# Side-chain requirements of a minibinder against the NbdA GGDEF domain

A binder for the GGDEF domain of NbdA, a cyclic di-GMP phosphodiesterase of Pseudomonas aeruginosa, faced a problem of mixed chemistry. The chosen site presented nonpolar side chains on strands and an adjoining helix, bordered by acidic and basic residues. Covering such a surface meant displacing water from the hydrophobic groups without leaving the charges stranded.

Target sequence: KGLAVMFLDLDHFKRINDSLGHDSGDQLLKIVSERIRSVLRDSDVVARFAGDEFCVLADLTQDHEAHILSQRLMQKMKEPIALDGRTLVMTASVGVSLYPNDGEQCEELLKNAGLALHQSKACGRNNAQFFSR

Starting binder sequence: MPLTPDEKRKGRAQAYLGVYVGILYTKLMPDDASPEEREEIKREIYEARDEKARELGLEFEDYAGIKLRN

Predicted structure:
């Protein structure tokens, strides 16, 4: 039994957003939020805390569930989005930390999920990385 | 299109609160808890959630979605 802390970041969002109007970028983020929620259970939590960054919190019965969830989130993000008469396709990068193995305190888990997200981007984006020393 | 400073603060606080509640659930809820024990422990966790939310400057509307499983 455990907890997965996941940071999800939209790949190349600034470039996509710059090609859209101000209101269309906000609409895109609302669509993404709905997609994230559609993959989650009622007890799971999603919070947005940067323009294109999301935090997902999921209770785990078994550790492999975090990997499955991260893959489902990434696959859901790849579905085409119809916006402003255009079809947009984009990917997401995901960083994961696991309670208790990757930290027993909130600050540590959030920090380590952020480090894993950075690793995901450094490894080419469009992947999920689990925190490791 | 960017979040306001207050929206960014609330998002970070919500993420923190969610992790806080998740840790409490994992630490305090036994796998073999009876239904009565589960409800008692959930009440304790919700009380701790509400107190922590106050410390983080969140209103109930900001964190009502942070719920424990039945």
């Amino acid at each position: 039994k455990g907890l997965a802390v996941m940071f999800l970041d939209l790949d190349h969002f600034k470039r996509i957003n710059d090609s859209l109007g101000h209101d269309s970028g906000d609409q895109l983020l609302k669509i993404v939020s709905e997609r994230i929620r559609s993959v989650l259970r009622d007890s799971d939590v999603v919070a947005r805390f940067a323009g294109d960054e999301f935090c997902v919190l999921a209770d785990l019965t078994q550790d492999h569930e975090a990997h499955i969830l991260s893959q489902r989130l990434m696959q859901k993000m790849k579905e085409p989005i119809a916006l402003d008469g255009r079809t947009l396709v984009m990917t997401a990068s995901v960083g994961v930390s696991l309670y208790p193995n990757d930290g027993e305190q909130c600050e540590e888990l959030l920090k380590n999920a952020g480090l894993a997200l950075h690793q995901s981007k450094a490894c080419g984006r469009n992947n999920a990385q689990f925190f490791s020393r | 299109m960017p979040l306001t400073p207050d929206e960014k603060r609330k998002g970070r606080a919500q993420a923190y609160l969610g992790v806080y509640v998740g840790i409490l659930y994992t630490k305090l809820m036994p796998d073999d808890a009876s239904p009565e024990e589960r409800e008692e422990i959930k009440r304790e966790i919700y009380e701790a959630r509400d107190e922590k939310a106050r410390e983080l400057g969140l209103e109930f509307e900001d964190y009502a979605g942070i719920k424990l499983r039945n």

The 70-residue binder engaged the site through its first helix and several loop residues. In each trial, a script mutated the best design so far, termed the baseline, and the variant was compared with it. All structures and binding outcomes were computed predictions, with no experimental measurements behind them.

## 1. L3W

Binder L3, in the N-terminal loop, rested against target R48, F49 and A50. L3W was expected to leave binding much as it was, and the baseline was kept. Tryptophan preserved those contacts and reached target G51, while binder M1 settled against target F13, D26 and L29. The position evidently had room for a large ring, but the added contact brought no clear benefit.

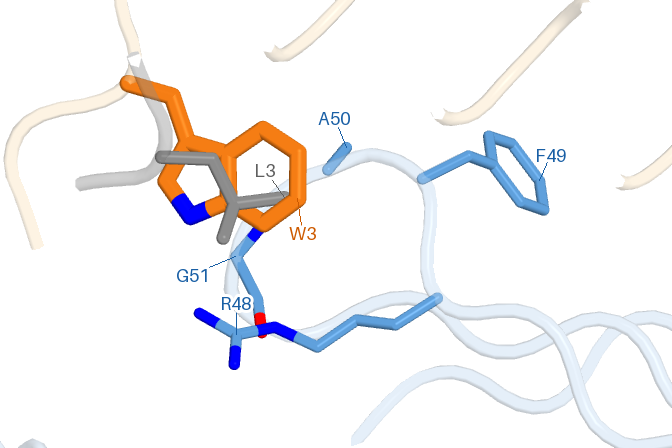
L3W beside target R48, F49, A50 and G51, with the old side chain in gray, the new one in orange and target residues in blue. The close-ups each come from a single predicted structure, whose polar contacts are dashed; the description keeps to bonds found in a majority of the models.

## 2. L3Y/K27W

This trial replaced the same leucine together with binder K27, a first-helix residue that grazed target Y99. Introduced into the binder, L3Y/K27W gave a compromised predicted affinity and was set aside. The variant could not be placed reliably on the target, so no contacts were available to explain the loss or assign it to either mutation.

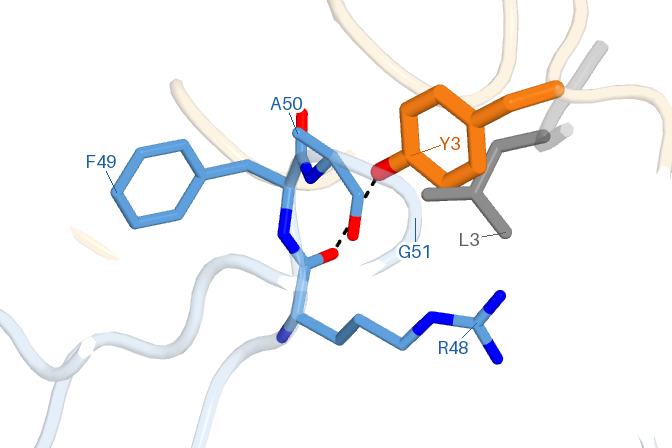
L3Y beside target R48, F49, A50 and G51.

## 3. Y20G

Binder Y20, on the first helix, lay against target C106. As a result of Y20G, modelled affinity decreased, and tyrosine was retained. Glycine scarcely reached C106, and binder Y16 and I23 also lost contact with it. Y16 gave up its hydrogen bond to target E107, although binder T26 gained a backbone hydrogen bond to target K1. Glycine, which lacks a side chain and favors helices poorly, probably loosened this segment.

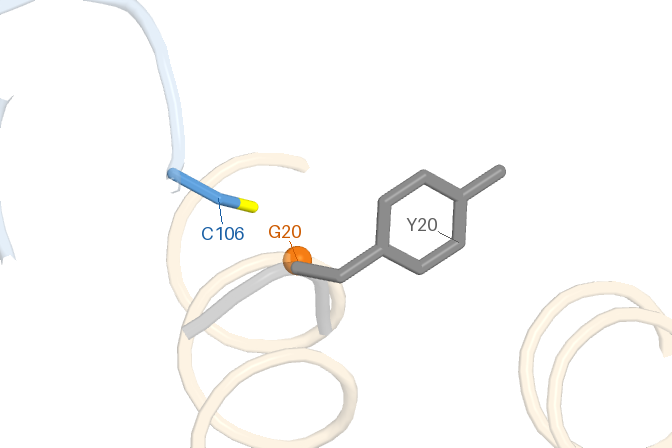
Y20G beside target C106.

## 4. K8E/V19T

On the first helix, binder K8 only brushed target F49, whereas V19 sat against target V5, L57, C106 and L110. If K8E/V19T went ahead, the predictions indicated, the baseline would be far outperformed, and the pair was adopted. E8 remained marginal to F49, while T19 contacted target C106 and L109.

Threonine resembles valine in shape but carries a hydroxyl, and it may have suited a position against the target helix. Glutamate may instead have eased repulsion among nearby basic binder residues. Neither mutation was tested alone, and the contacts did not explain so large a gain.

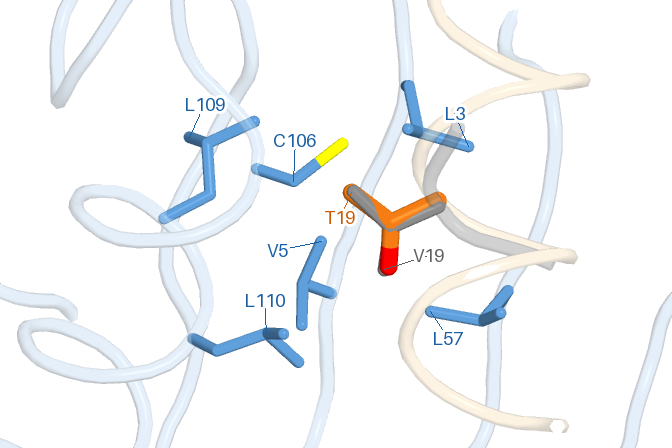
V19T among target L3, V5, L57, C106, L109 and L110.

## 5. I23N/I66F

Binder I23, on the first helix, nestled among target Y99, Q105, C106 and L109, and I66, in the C-terminal loop, touched target V45. I23N/I66F was expected to weaken binding severely and was rejected. No dependable bound arrangement emerged. A polar amide may have been costly in a largely nonpolar setting, or phenylalanine may have fitted poorly against V45, but the two effects were inseparable.

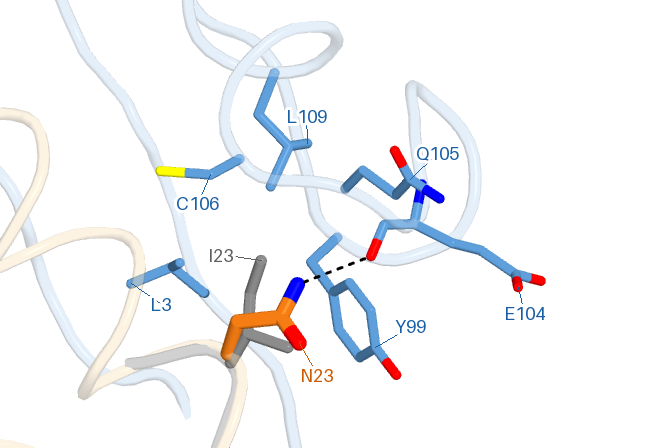
I23N among target L3, Y99, E104, Q105, C106 and L109.

## 6. L3D/R69H

Binder L3 covered target R48, F49 and A50. Binder R69, in the C-terminal loop, formed a salt bridge with target D59 and a hydrogen bond to its backbone, despite the like charge of nearby target R41. Once introduced, L3D/R69H gave a greatly compromised computed affinity, and the baseline stood.

D3 formed a salt bridge with target R48 and a hydrogen bond to the backbone of target G51, while H69 hydrogen-bonded to target S43 and D59. These polar links apparently could not replace the nonpolar cover of F49, the arginine salt bridge, or both.

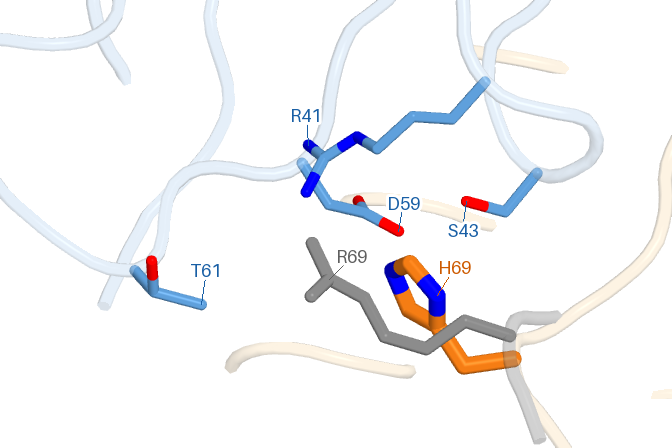
R69H beside target R41, S43, D59 and T61.

## 7. M1H

The binder's terminal M1 leaned on target D26 and made a backbone hydrogen bond to it. As a result of M1H, predicted affinity increased, and the mutation joined the baseline. Histidine stayed against D26, its backbone hydrogen bond now going to target R48, while binder A15 lost contact with target F49. A polar ring may have suited these charged surroundings, though the contacts offered no firm explanation.

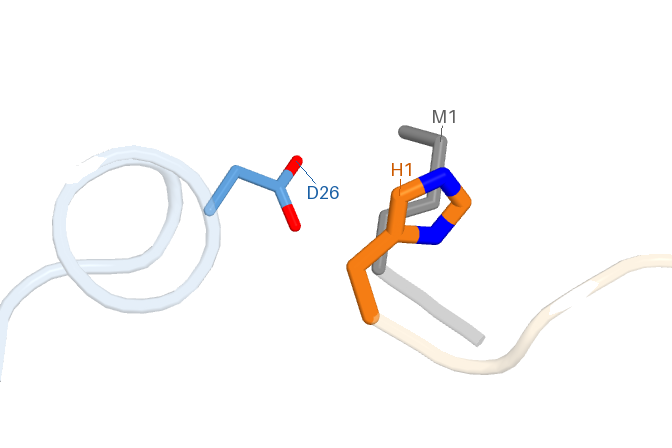
M1H beside target D26.

## 8. T26A/E40R

Binder T26, late in the first helix, contacted target K1, G2 and Y99, whereas E40, on the second helix, had no persistent target partner. With T26A/E40R in place, the baseline was predicted to be slightly outperformed, and both mutations were carried forward. A26 kept the same neighbors, R40 remained unengaged, and binder M29 came to rest on target K1. Alanine's preference for helices or the altered surface charge could have supplied the small gain.

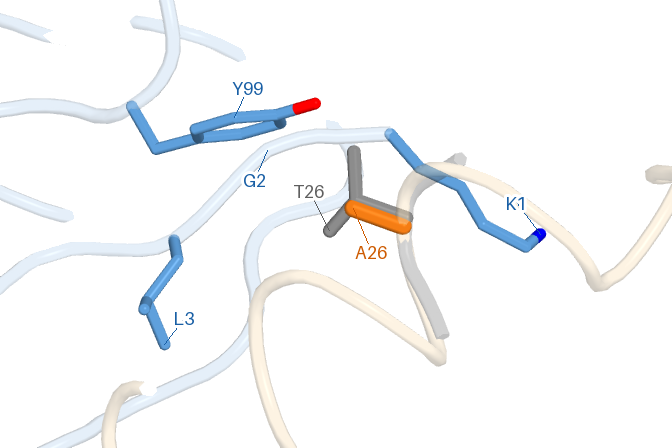
T26A beside target K1, G2, L3 and Y99.

## 9. R12Y

Binder R12, on the first helix, lay against target F49. R12Y was expected to leave binding essentially unchanged and was not adopted. Tyrosine touched both F49 and target L110, and binder H1 gained hydrogen bonds to target H22 and D26, but binder K27 left target Y99. Arginine had perhaps served mainly as a packing surface, which a ring could also provide.

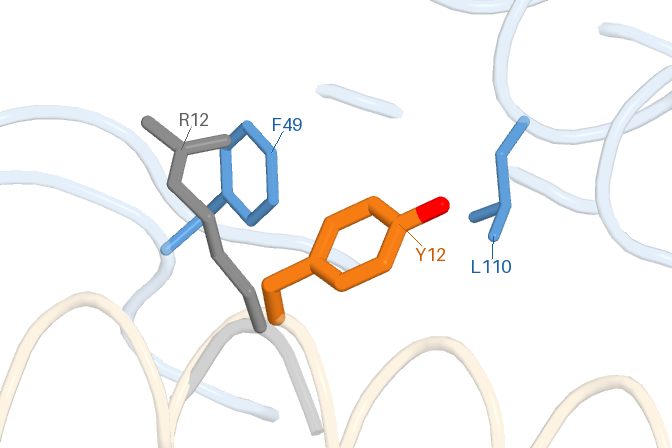
R12Y beside target F49 and L110.

## 10. Y16K

Binder Y16, midway along the first helix, covered target C106, E107 and L110 and hydrogen-bonded to E107. Introduced into the binder, Y16K gave a lower modelled affinity and was discarded. Lysine still reached C106 and L110 and formed a salt bridge with E107, but binder Y20 lost contact with C106, as did binder H1 with target D26. An ion pair was probably poor compensation for the broad aromatic face.

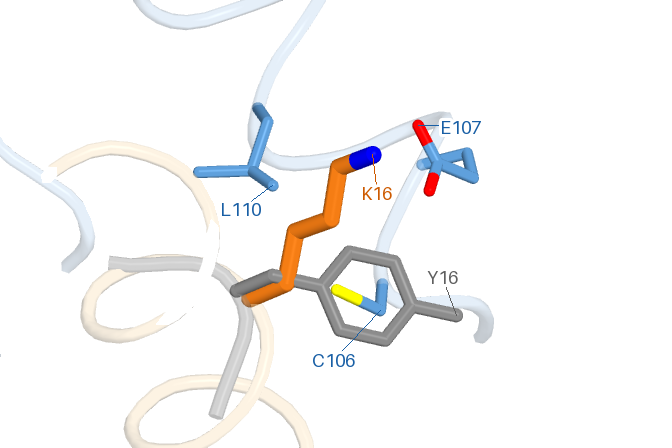
Y16K beside target C106, E107 and L110.

## 11. R12M/Q14L

Binder R12 rested on target F49, and Q14, on the same helix, only skimmed target A47. Following R12M/Q14L, computed affinity held, and the baseline was unchanged. M12 maintained the F49 contact, and L14 made only glancing contact with target A47 and L57. Binder H1 gained contacts with target F13 and N17, while binder R69 lost its salt bridge. The result again suggested that position 12 did not require a charge.

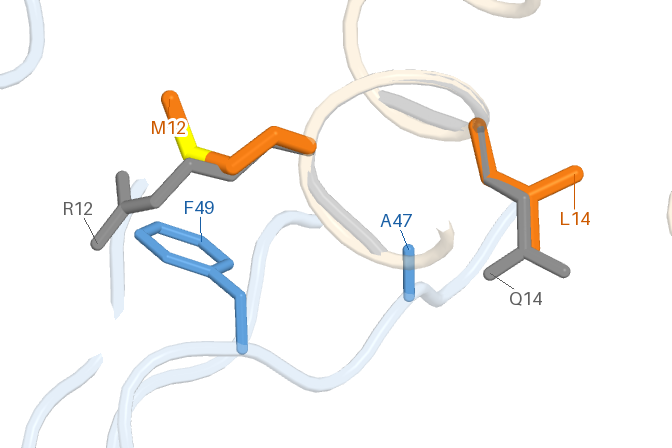
R12M/Q14L beside target A47 and F49.

## 12. A15F/I23V

On the first helix, binder A15 faced target C55, and I23 contacted target Y99, Q105, C106 and L109. If A15F/I23V went ahead, the baseline was predicted to remain by far the better binder, so it was kept.

F15 touched target F7, F49, C55, V56, L57 and L110, but V23 retained only Y99, and binder T19 lost target L109. The bulky ring may have wedged the helix out of position, or valine may have been too short. In either case, a more extensive set of contacts at one position proved a poor guide to the whole.

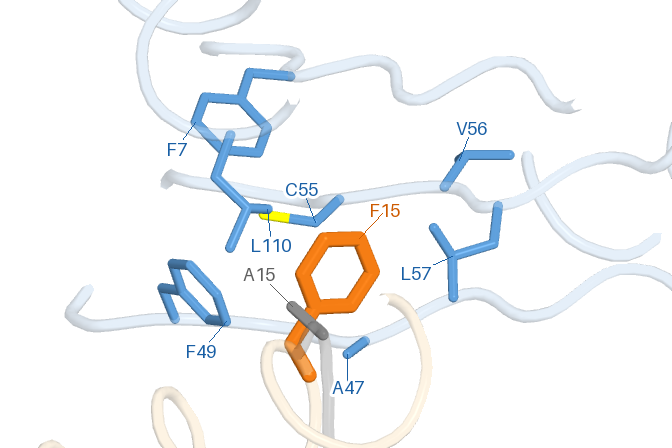
A15F among target F7, A47, F49, C55, V56, L57 and L110.

## 13. K67L

Binder K67, in the C-terminal loop, lay at the fringe of target D42 and S43. K67L was expected to make little difference to binding and was not retained. Leucine merely brushed S43, and contacts elsewhere were both gained and lost. The position appeared too peripheral for a hydrophobic side chain to bury useful surface.

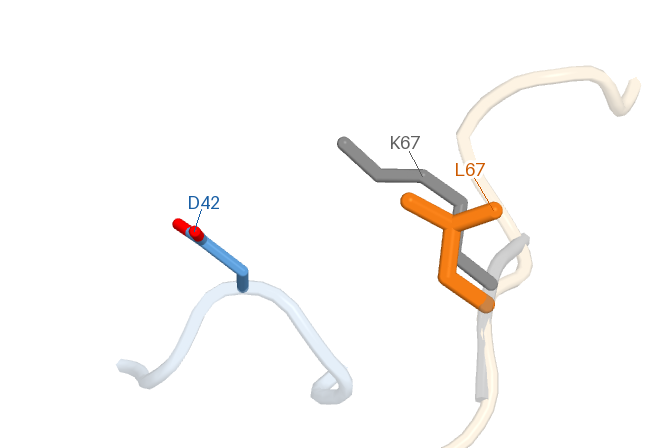
K67L beside target D42.

## 14. Y16F

Y16F removed the hydroxyl from binder Y16, which lay on target C106, E107 and L110 and hydrogen-bonded to E107. Introduced into the binder, it gave a conserved predicted affinity, and the baseline stayed. Phenylalanine kept those packing partners without the hydrogen bond. Read alongside Y16K, this implied that the ring mattered more than a polar link to E107.

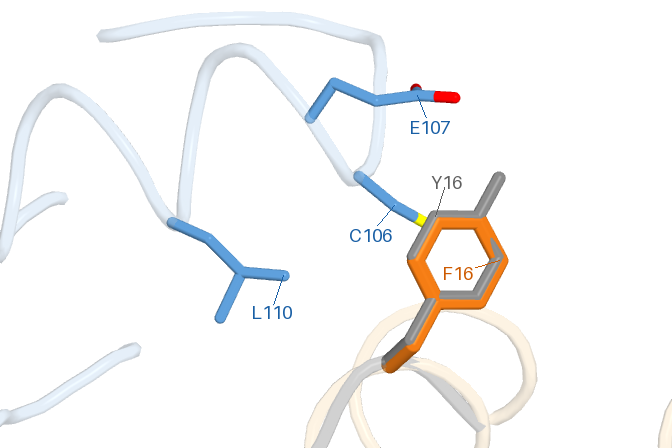
Y16F beside target C106, E107 and L110.

## 15. H1Y/Y20V

In the current baseline, binder H1 touched target D26 and made a backbone hydrogen bond to it, while Y20 contacted target C106. After H1Y/Y20V, modelled affinity held steady, and neither mutation was kept. Y1 spread over target F13, N17, L29 and G51, with backbone hydrogen bonds to target D26 and R48. V20 preserved the C106 contact that glycine had largely lost. A smaller nonpolar group may therefore have sufficed, although opposing effects of the two mutations could not be excluded.

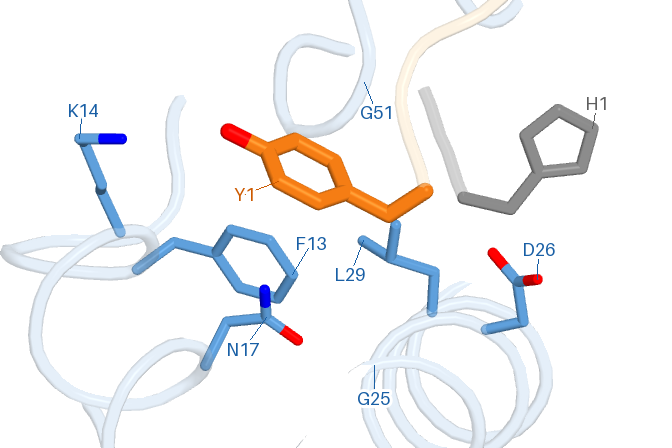
H1Y among target F13, K14, N17, G25, D26, L29 and G51.

## 16. K27M

Binder K27, at the end of the first helix, now rested against target Y99. If K27M went ahead, the baseline would be roughly matched in predicted binding, and lysine was retained. Methionine only grazed Y99, while binder H1 gained a hydrogen bond to target D26 and binder M29 a backbone hydrogen bond to target K1. Neither the lysine's charge nor its packing seemed essential.

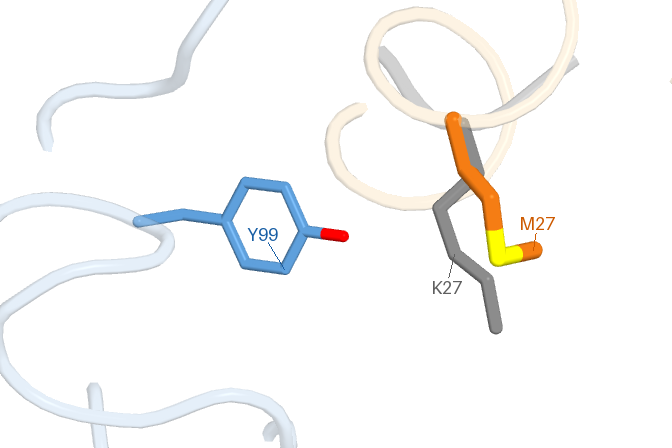
K27M beside target Y99.

## The best design and the preferences of the site

The best design overall was the baseline set in trial 8. It carried M1H/K8E/V19T/T26A/E40R, had a confidently modelled interface, and was predicted to bind far better than the starting design.

Final binder sequence: HPLTPDEERKGRAQAYLGTYVGILYAKLMPDDASPEERERIKREIYEARDEKARELGLEFEDYAGIKLRN

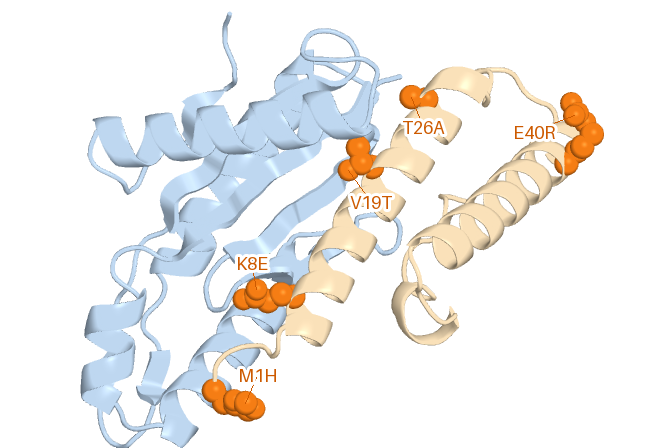
The whole final complex, with the target in pale blue, the binder in pale orange and the side chains that differ from the start as orange spheres.

The predictions favored a binder whose first helix carried the interface, laid against target Y99, C106, L109 and L110 and the neighboring strands. On that helix they favored an aromatic ring at position 16 and a side chain able to reach target C106 at position 20. Alanine at 15 and isoleucine at 23 appeared worth preserving, though both were changed only in pairs. Threonine at 19 with glutamate at 8 gave the largest predicted gain, and alanine at 26 with arginine at 40 a slight one.

Around this core, the predictions favored histidine over methionine at binder position 1 and accepted leucine or tryptophan at 3, over target F49. Arginine, tyrosine and methionine all served at 12, and positions 14, 27 and 67 tolerated aliphatic replacements. The best design also kept binder I66 against target V45, with salt bridges from binder D31 to target K1 and from binder R69 to target D59.

The predictions disfavored glycine at 20, lysine at 16 and L3Y/K27W, and most strongly the pairs I23N/I66F, L3D/R69H and A15F/I23V. In general, they favored preserving well-fitted nonpolar packing over exchanging it for new salt bridges or adding bulk.